# An antibody interface with bacterial methionine–tRNA ligase

How can one binder suit a surface that mixes acids, bases and bulky aromatic side chains? This site on bacterial methionine–tRNA ligase poses that problem, largely in loops. A charged group that pairs with one residue may repel its neighbour, and a side chain that adds contact also needs room.

Target sequence: MGKLLWQQAAFWPALGTLGIDVTTQDSPGEITIDDFVKVELKTARVKAVEPHPDADKLLVLTVEVGEEERTICAGIRQWWQPEQLVGKNIIIVANLAPRKLRGVLSQGMLLAVQDGDSVVPLTSMNPVQSGLRVS

Starting antibody Fv: VH: QVQLQQPGAELVKPGTSMKLSCKASGYNFTSSIIHWVKQRPGQGLEWIGMINARFGITKYNENFKSKATLTVDKSSSTAYMQFSSLTSEDSAVYYCVRIEVLPFYSSYFLAYWGQGTTLTVSS VL: DIVLTQSPASLAVSLGQRATISCRASESLDLDEYDDLHWYQQKPGQPPKLLIFRASDLQSGIPVRFSGSGSRTDFTLTINPVEADDVATYYCHQNLNNPWTFGSGTKLEIK

Computed backbone of the complex, before any changes:
């Protein structure tokens, strides 16, 4: 549609997340497969979940990623209780630089979608082992 | 178009119980989170709490736990705040507020406000 | 509880000039790569209206003459240039920790 005729002249820098910049309707632009492979997506299994001690929005997930365990902070606390998440398979960005979030080290990022006002974690259609690379 | 509709005014007697309503339209209420905020005349804003319509999860400001109960009715797309026993200190404007969510950043904030209900508690 | 101290309590500014409103938090509001500090405008008889979220991000539909700056504990809302439509009370708000709190407000008037 209009994208085909105009997108190069009307390109705006993306400021954050997919589909969130309501002031422009630009997507992030095309990437190559070489760009995609820089992002390491892996399956993980949720082993434990606790409320973050110092951030009302966060849950602290202990996740199994193959042979290792990681701690991941996820901003899903308003939608999910710990007992709903323990034992579930999730998908993480495994090579995101670690960040300390109000005293807790977060070693990756949980993938989720926004469905209306809800934030819903992504998983595999069937159970799989943790630590598998997503392609 | 997102709208949160609240009655403009309510006049009630001390010691009674009542529900303030907040009717949502223009979006999927079943995935909604509604917050409530109190404002006394000429004073600042106080956050009361929130309810997640999908699962009934609630969180409260500790100062309001004994005063207010948050509920939803999914069939009517309506959120409610019920008072346990009204006093003159409960006279205020009460807003219901829908959040806006930004994925990737664990970020959400009070974005879409109802017009507010002016509650007067008078003997 | 996180206390937000706004200054000044009231401010009179000539049309076309700059208004600067300060908000100081009793503890750091940083979370991840942003601060959980937001700015609201409230005109008489109306609900609060979101202007700025995460300290410096402009809400859709808000004029660029509104801007936010600062981090951690010290934040500023700037209105430049001030227009007649800006007569209102301005509140900062944090949603980092329960209870979520608001500043006491700053009334802006035209001189």
């Amino acid at each position: 549609m209009g994208k085909l005729l105009w997108q190069q002249a009307a390109f705006w820098p993306a400021l954050g997340t997919l589909g969130i910049d309501v002031t422009t309707q630009d997507s992030p632009g095309e990437i190559t497969i070489d760009d995609f492979v820089k992002v390491e997506l892996k399956t993980a299994r949720v082993k434990a979940v606790e409320p973050h001690p110092d951030a009302d929005k966060l849950l602290v997930l202990t996740v199994e990623v193959g042979e290792e365990e990681r701690t991941i902070c996820a901003g899903i606390r308003q939608w999910w209780q710990p007992e709903q998440l323990v034992g579930k398979n999730i998908i993480i960005v495994a090579n995101l630089a670690p960040r300390k979030l109000r005293g807790v080290l977060s070693q990756g990022m949980l993938l989720a979608v926004q469905d209306g006002d809800s934030v819903v974690p992504l998983t595999s259609m069937n159970p799989v082992q943790s630590g598998l690379r997503v392609s | 178009q997102v709208q949160l509709q609240q009655p403009g005014a309510e006049l009630v007697k001390p010691g009674t119980s009542m529900k303030l309503s907040c009717k949502a339209s223009g979006y999927n209420f079943t995935s909604s989170i509604i917050h409530w905020v109190k404002q006394r005349p000429g004073q600042g804003l106080e956050w009361i709490g929130m309810i997640n319509a999908r699962f009934g999860i609630t969180k409260y400001n500790e100062n309001f736990k004994s005063k207010a109960t948050l509920t939803v009715d999914k069939s009517s797309s309506t959120a409610y705040m019920q008072f346990s026993s009204l006093t003159s200190e409960d006279s205020a404007v009460y807003y219901c507020v829908r959040i806006e969510v930004l994925p990737f950043y664990s970020s959400y904030f009070l974005a879409y406000w109802g017009q507010g209900t002016t509650l007067t508690v008078s003997s | 509880d996180i206390v937000l101290t706004q200054s000044p309590a009231s401010l009179a500014v000539s049309l076309g000039q700059r208004a600067t409103i300060s908000c100081r938090a009793s503890e750091s509001l940083d979370l991840d790569e942003y601060d959980d500090l937001h700015w609201y405008q409230q005109k008489p008889g109306q609900p609060p209206k979101l202007l700025i979220f995460r300290a410096s991000d402009l809400q859709s539909g808000i004029p660029v003459r509104f801007s936010g700056s600062g981090s951690r504990t010290d934040f500023t809302l700037t209105i430049n240039p001030v227009e007649a439509d800006d007569v209102a009370t301005y509140y900062c708000h944090q949603n980092l920790n329960n209870p979520w709190t608001f500043g006491s407000g700053t009334k802006l008037e035209i001189k």

Residues are numbered sequentially along each chain, not by an antibody scheme, and binder residues are marked VH or VL. All structures and binding outcomes here are computed predictions, with no affinity measurements behind them. Each mutant is compared with the parent, the best design up to that point.

## CDR loops along the site

What does VL L96Y do to affinity for the target?

Prediction: It reduces it, so the parent stays. VL Leu96 packs against target Arg102 and makes a backbone-to-backbone hydrogen bond with target Asp56. Tyrosine keeps the packing and adds a hydrogen bond to Arg102, but the pose shifts and the Asp56 bond disappears, as does a bond from VL Ser28 to Arg102. The ring may be too bulky here.

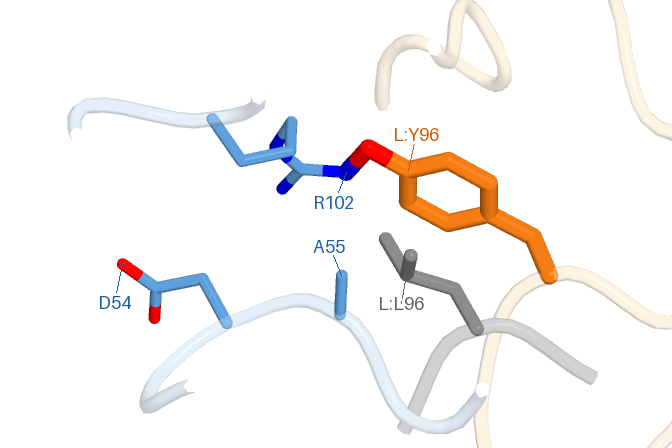
VL L96Y beside target Asp54, Ala55 and Arg102, with the old side chain gray, the new one orange and target residues blue. Only one of the repeated predictions is pictured each time, with dashes for its possible hydrogen bonds; the text goes by what most predictions agree on, which may be fewer bonds.

Which binds more strongly, VH I57R + P103W or the parent?

Prediction: Neither, and the parent is kept. VH Arg57 rests on target Gln81, as isoleucine does. VH Pro103 only grazes target Gln114, whereas tryptophan packs against Gly75, Ile76, Ala112, Gln114 and Val119 and adds hydrogen bonds. VH Lys59 loses its bond to the target Asp56 backbone, but the contacts do not clearly explain why so much new packing brings no gain.

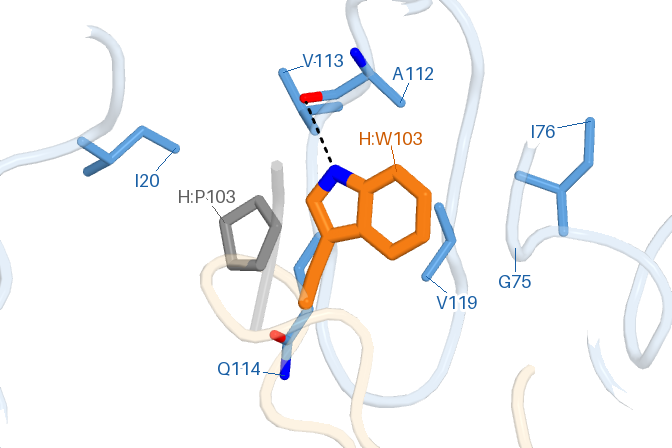
VH P103W with target Ile20, Gly75, Ile76, Ala112, Val113, Gln114 and Val119.

Imagine a mutant differing only by VH S32F. How does its affinity compare?

Prediction: It is lower, and the mutation is dropped. Phenylalanine packs against target Asp117, which serine hardly reaches. However, the pose moves, and VH Ser31, Asn52 and Lys59 lose hydrogen bonds to target Ser118, Gln78 and Asp56, respectively. A ring against an acid is probably poor compensation.

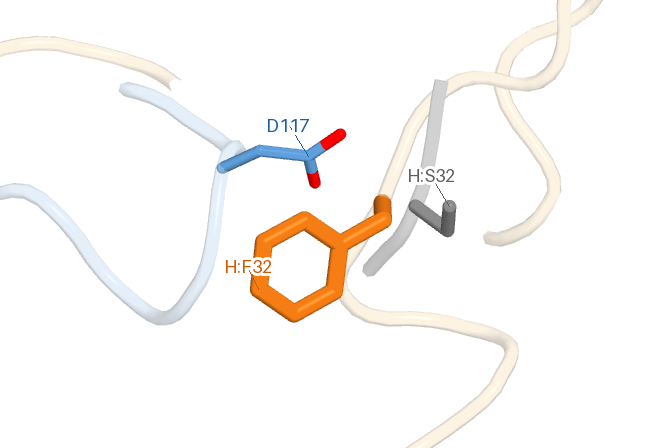
VH S32F next to target Asp117.

## Around target Gln78 and Asp117

Is VH M50G an improvement on the parent?

Prediction: No, it is on par and is not adopted. Removing the side chain ends its packing against target Gln78, and VH Lys59 loses both its bond to the Asp56 backbone and its proximity to the like-charged Arg77. The methionine contact appears dispensable.

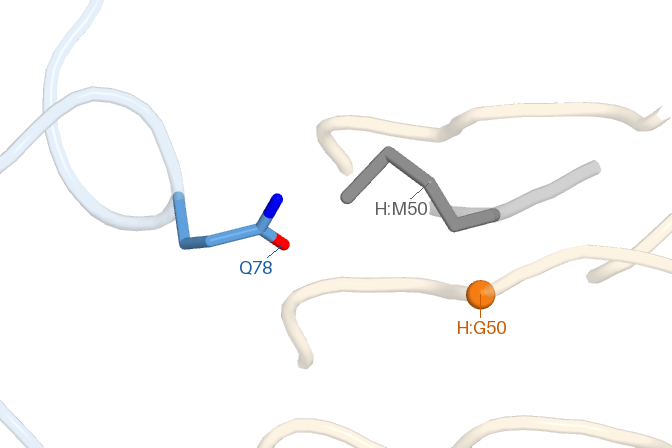
VH M50G next to target Gln78.

Is the target bound less tightly after VH M50T + R98K?

Prediction: No, about equally tightly, so the parent stands. VH Thr50 replaces packing against target Gln78 with a hydrogen bond. VH Lys98 keeps the salt bridge to target Asp117 but lacks arginine's packing there. Together these look like an even exchange.

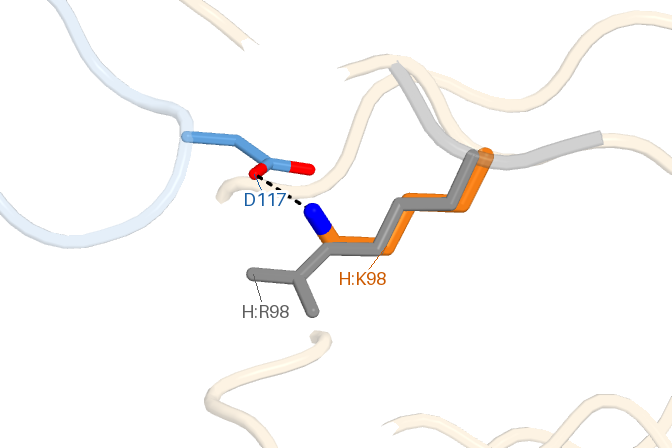
VH R98K next to target Asp117.

Does VH Y108H push affinity up or down?

Prediction: Neither, it seems, and tyrosine stays. Both rings pack against target Lys57, Gln78 and Trp79, but histidine lacks tyrosine's hydrogen bond to Gln78. That bond may matter little, or the smaller ring may offset its loss.

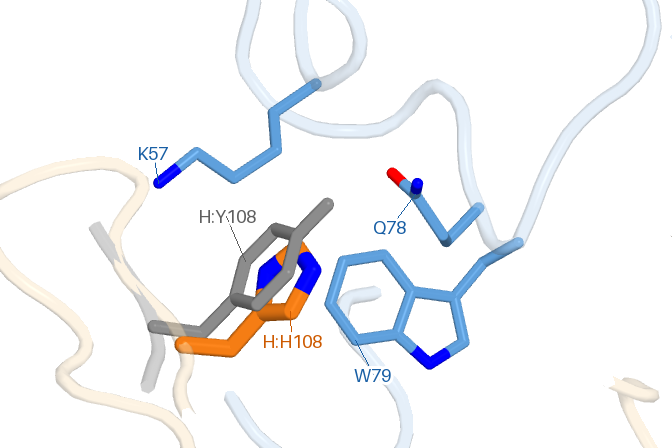
VH Y108H among target Lys57, Gln78 and Trp79.

What effect does VH S31A have on affinity?

Prediction: It leaves it about the same, and the parent is retained. The serine hydroxyl bonds to the backbone of target Asp117. Alanine cannot, but its own backbone still bonds to target Ser118, suggesting that the hydroxyl contributes little.

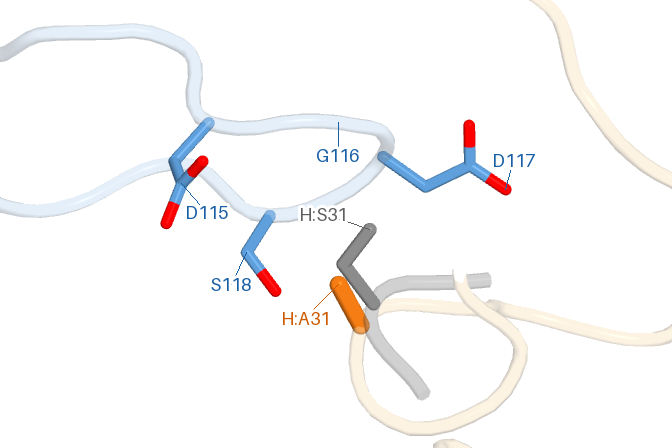
VH S31A beside target Asp115, Gly116, Asp117 and Ser118.

Which is the stronger binder, VH M50N + VL L96W or the parent?

Prediction: The parent, which stays. VH Asn50 trades packing for a hydrogen bond to target Gln78. VL Trp96 packs against target Ala55 and Arg102 but loses the backbone bond to Asp56, while VH Lys59 loses its salt bridge to that same acid. The resemblance to L96Y points to the large ring, although this pair cannot isolate it.

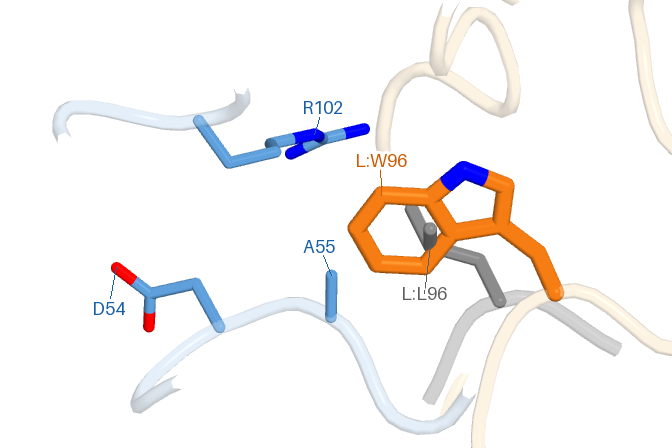
VL L96W beside target Asp54, Ala55 and Arg102.

Suppose the parent acquires VH S32K + R98K. How does affinity compare?

Prediction: It is roughly unchanged, and neither mutation is kept. Both lysines only brush target Asp117, so the salt bridge from VH 98 is gone. In the shifted pose, VH Thr30 bonds to target Ser118, VH Ser31 packs against Asp117 and VH His35 bonds to Gln78, which may compensate.

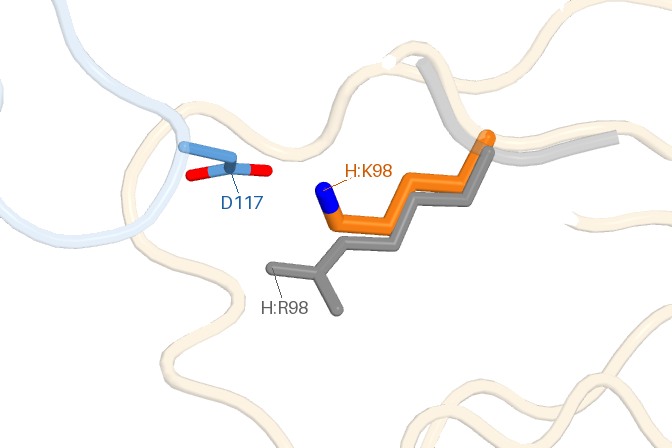
VH R98K with target Asp117.

## Target Trp79 and the Asp54–Leu58 loop

Does VH I33A + VL L31K improve binding?

Prediction: No, it is a large step backward and is discarded. In the parent, VH Ile33 packs against target Gln78 and Trp79, and VL Leu31 against target Leu58 and Arg102. The mutant yields no reliable pose, so its contacts are unknown. Alanine plausibly removes useful packing, and lysine may be repelled by Arg102 and Lys57, but the effects cannot be separated.

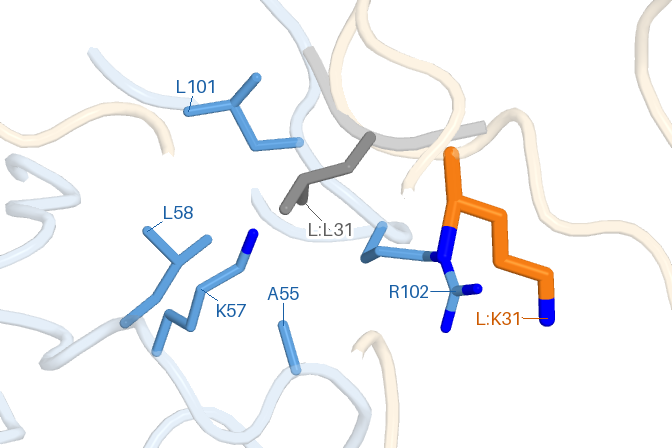
VL L31K near target Ala55, Lys57, Leu58, Leu101 and Arg102.

Does VH K59R + VL N97T loosen the hold on the target?

Prediction: No, it tightens it, and this mutant becomes the parent. VH Arg59 keeps the salt bridge to target Asp56 and remains near Arg77. VL Thr97, like asparagine, makes only glancing contact around target Asp54 and Asp56. The pose shifts and VH His35 gains a hydrogen bond to target Gln78. That bond also appears in S32K + R98K without a gain, so the cause is uncertain.

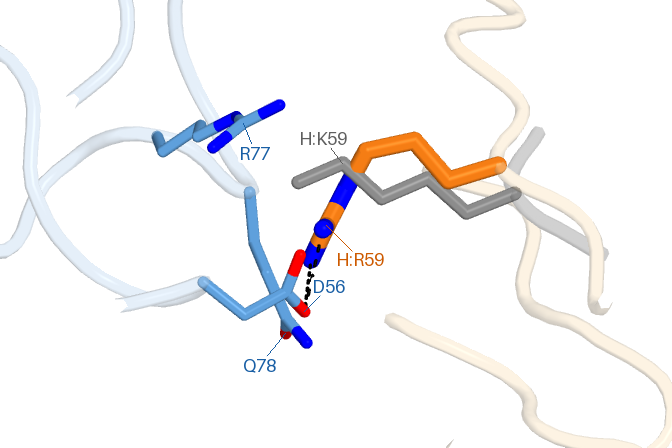
VH K59R with target Asp56, Arg77 and Gln78.

Does VH Y108T move affinity up or down?

Prediction: Up, and it is carried into the new parent. Threonine keeps the hydrogen bond to target Gln78 and the packing against Trp79, while giving up tyrosine's packing against Lys57 and Gln78. VL Asn95 now bonds to Lys57 and VL Trp100 packs against it. Removing the ring, which histidine does not do, may let VL engage this lysine more fully.

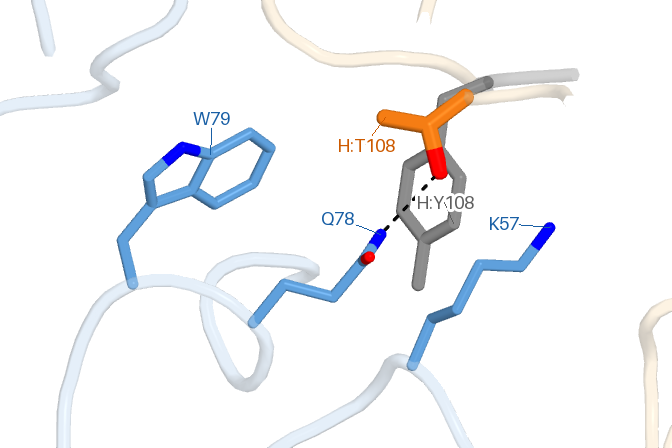
VH Y108T among target Lys57, Gln78 and Trp79.

What does VL T97R do to affinity?

Prediction: It leaves it about level, so threonine stays. Where threonine makes only light contact, arginine packs against target Asp54 and forms a salt bridge with it. It also approaches target Arg102, and that repulsion may cancel the attraction.

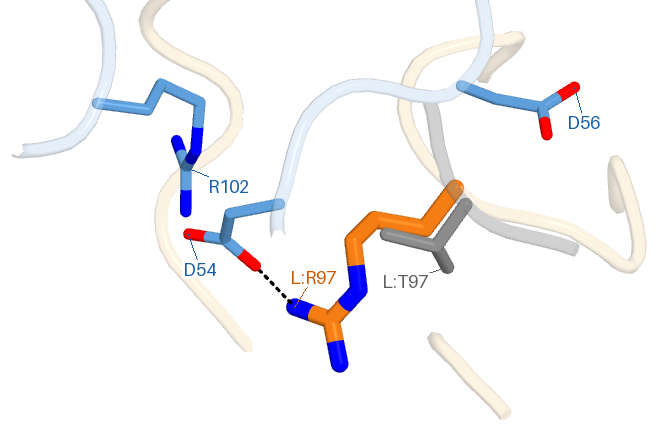
VL T97R near target Asp54, Asp56 and Arg102.

## VH and the target's aspartates

Rank VH R59Y + R98D against the parent: which binds more strongly?

Prediction: The parent, by a wide margin, and it is kept. VH Tyr59 packs against target Asp56 and hydrogen-bonds to it, but cannot replace the salt bridge. VH Asp98 pairs with target Lys3 yet sets a negative charge beside Asp117, arginine's former partner. The VH His35 bond to Gln78 and VL Trp100 packing on Lys57 also vanish. Poorer charge matching is a likely cause, though neither mutation is tested alone.

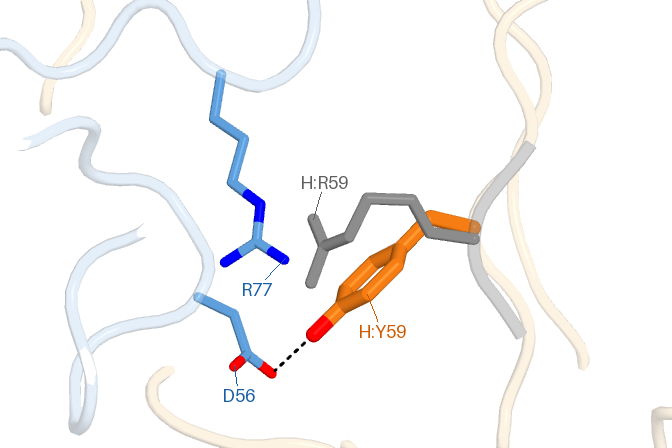
VH R59Y with target Asp56 and Arg77.

Imagine the parent with VH S31N + I33V. How does its affinity compare?

Prediction: It is higher, and both mutations are carried forward. In the parent, VH Ser31 bonds to target Ser118 through its backbone. Asparagine instead bonds to both the side chain and backbone of Asp115, and packs against Asp115 and Ser118. VH Val33 keeps isoleucine's packing on target Trp79 but releases Gln78. The longer polar reach at VH 31 may help, but the credit belongs to the pair.

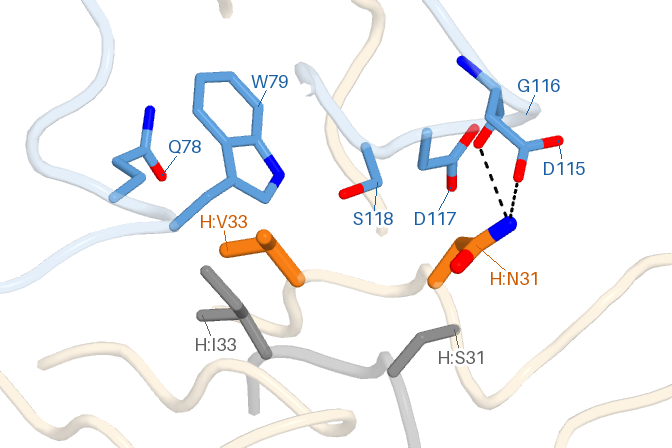
VH S31N + I33V with target Gln78, Trp79, Asp115, Gly116, Asp117 and Ser118.

## What this target wants from a binder

The best design carries VH S31N + I33V + K59R + Y108T and VL N97T. It is predicted to bind far better than the starting antibody, with a confidently modelled interface.

Final sequence: VH: QVQLQQPGAELVKPGTSMKLSCKASGYNFTNSVIHWVKQRPGQGLEWIGMINARFGITRYNENFKSKATLTVDKSSSTAYMQFSSLTSEDSAVYYCVRIEVLPFYSSTFLAYWGQGTTLTVSS VL: DIVLTQSPASLAVSLGQRATISCRASESLDLDEYDDLHWYQQKPGQPPKLLIFRASDLQSGIPVRFSGSGSRTDFTLTINPVEADDVATYYCHQNLTNPWTFGSGTKLEIK

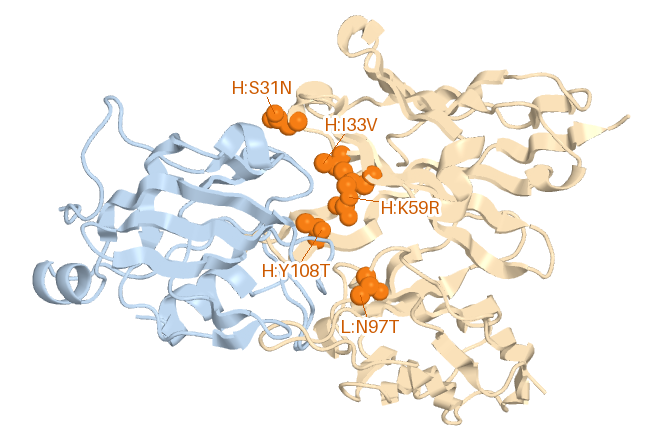
The whole final complex, with the target pale blue, the binder pale orange and side chains that differ from the start as orange spheres.

The predictions favor charges matched to each patch. VH Arg59 and Arg98 face target Asp56 and Asp117, while VL Asp30, Asp32, Glu33 and Asp36 meet target Arg102, Arg99 and Lys57. These VL acids are never varied, so their value is inferred from contacts alone.

Around target Gln78 and Trp79, the predictions favor compact side chains: a small hydrogen-bonding threonine at VH 108 and a branched hydrophobic residue at VH 33, the latter together with asparagine at VH 31 reaching Asp115. Leucines at VL 31 and 96 supply packing against Arg102, and VL 96 holds a backbone bond to Asp56. VH 50 appears tolerant.

The predictions disfavor aromatic rings at VL 96 and phenylalanine at VH 32. The largest losses come from removing both positive charges at VH 59 and 98 while placing an acid beside Asp117, and from combining alanine at VH 33 with lysine at VL 31. Added contact alone, as at VH 103 or VL 97, does not ensure a predicted gain.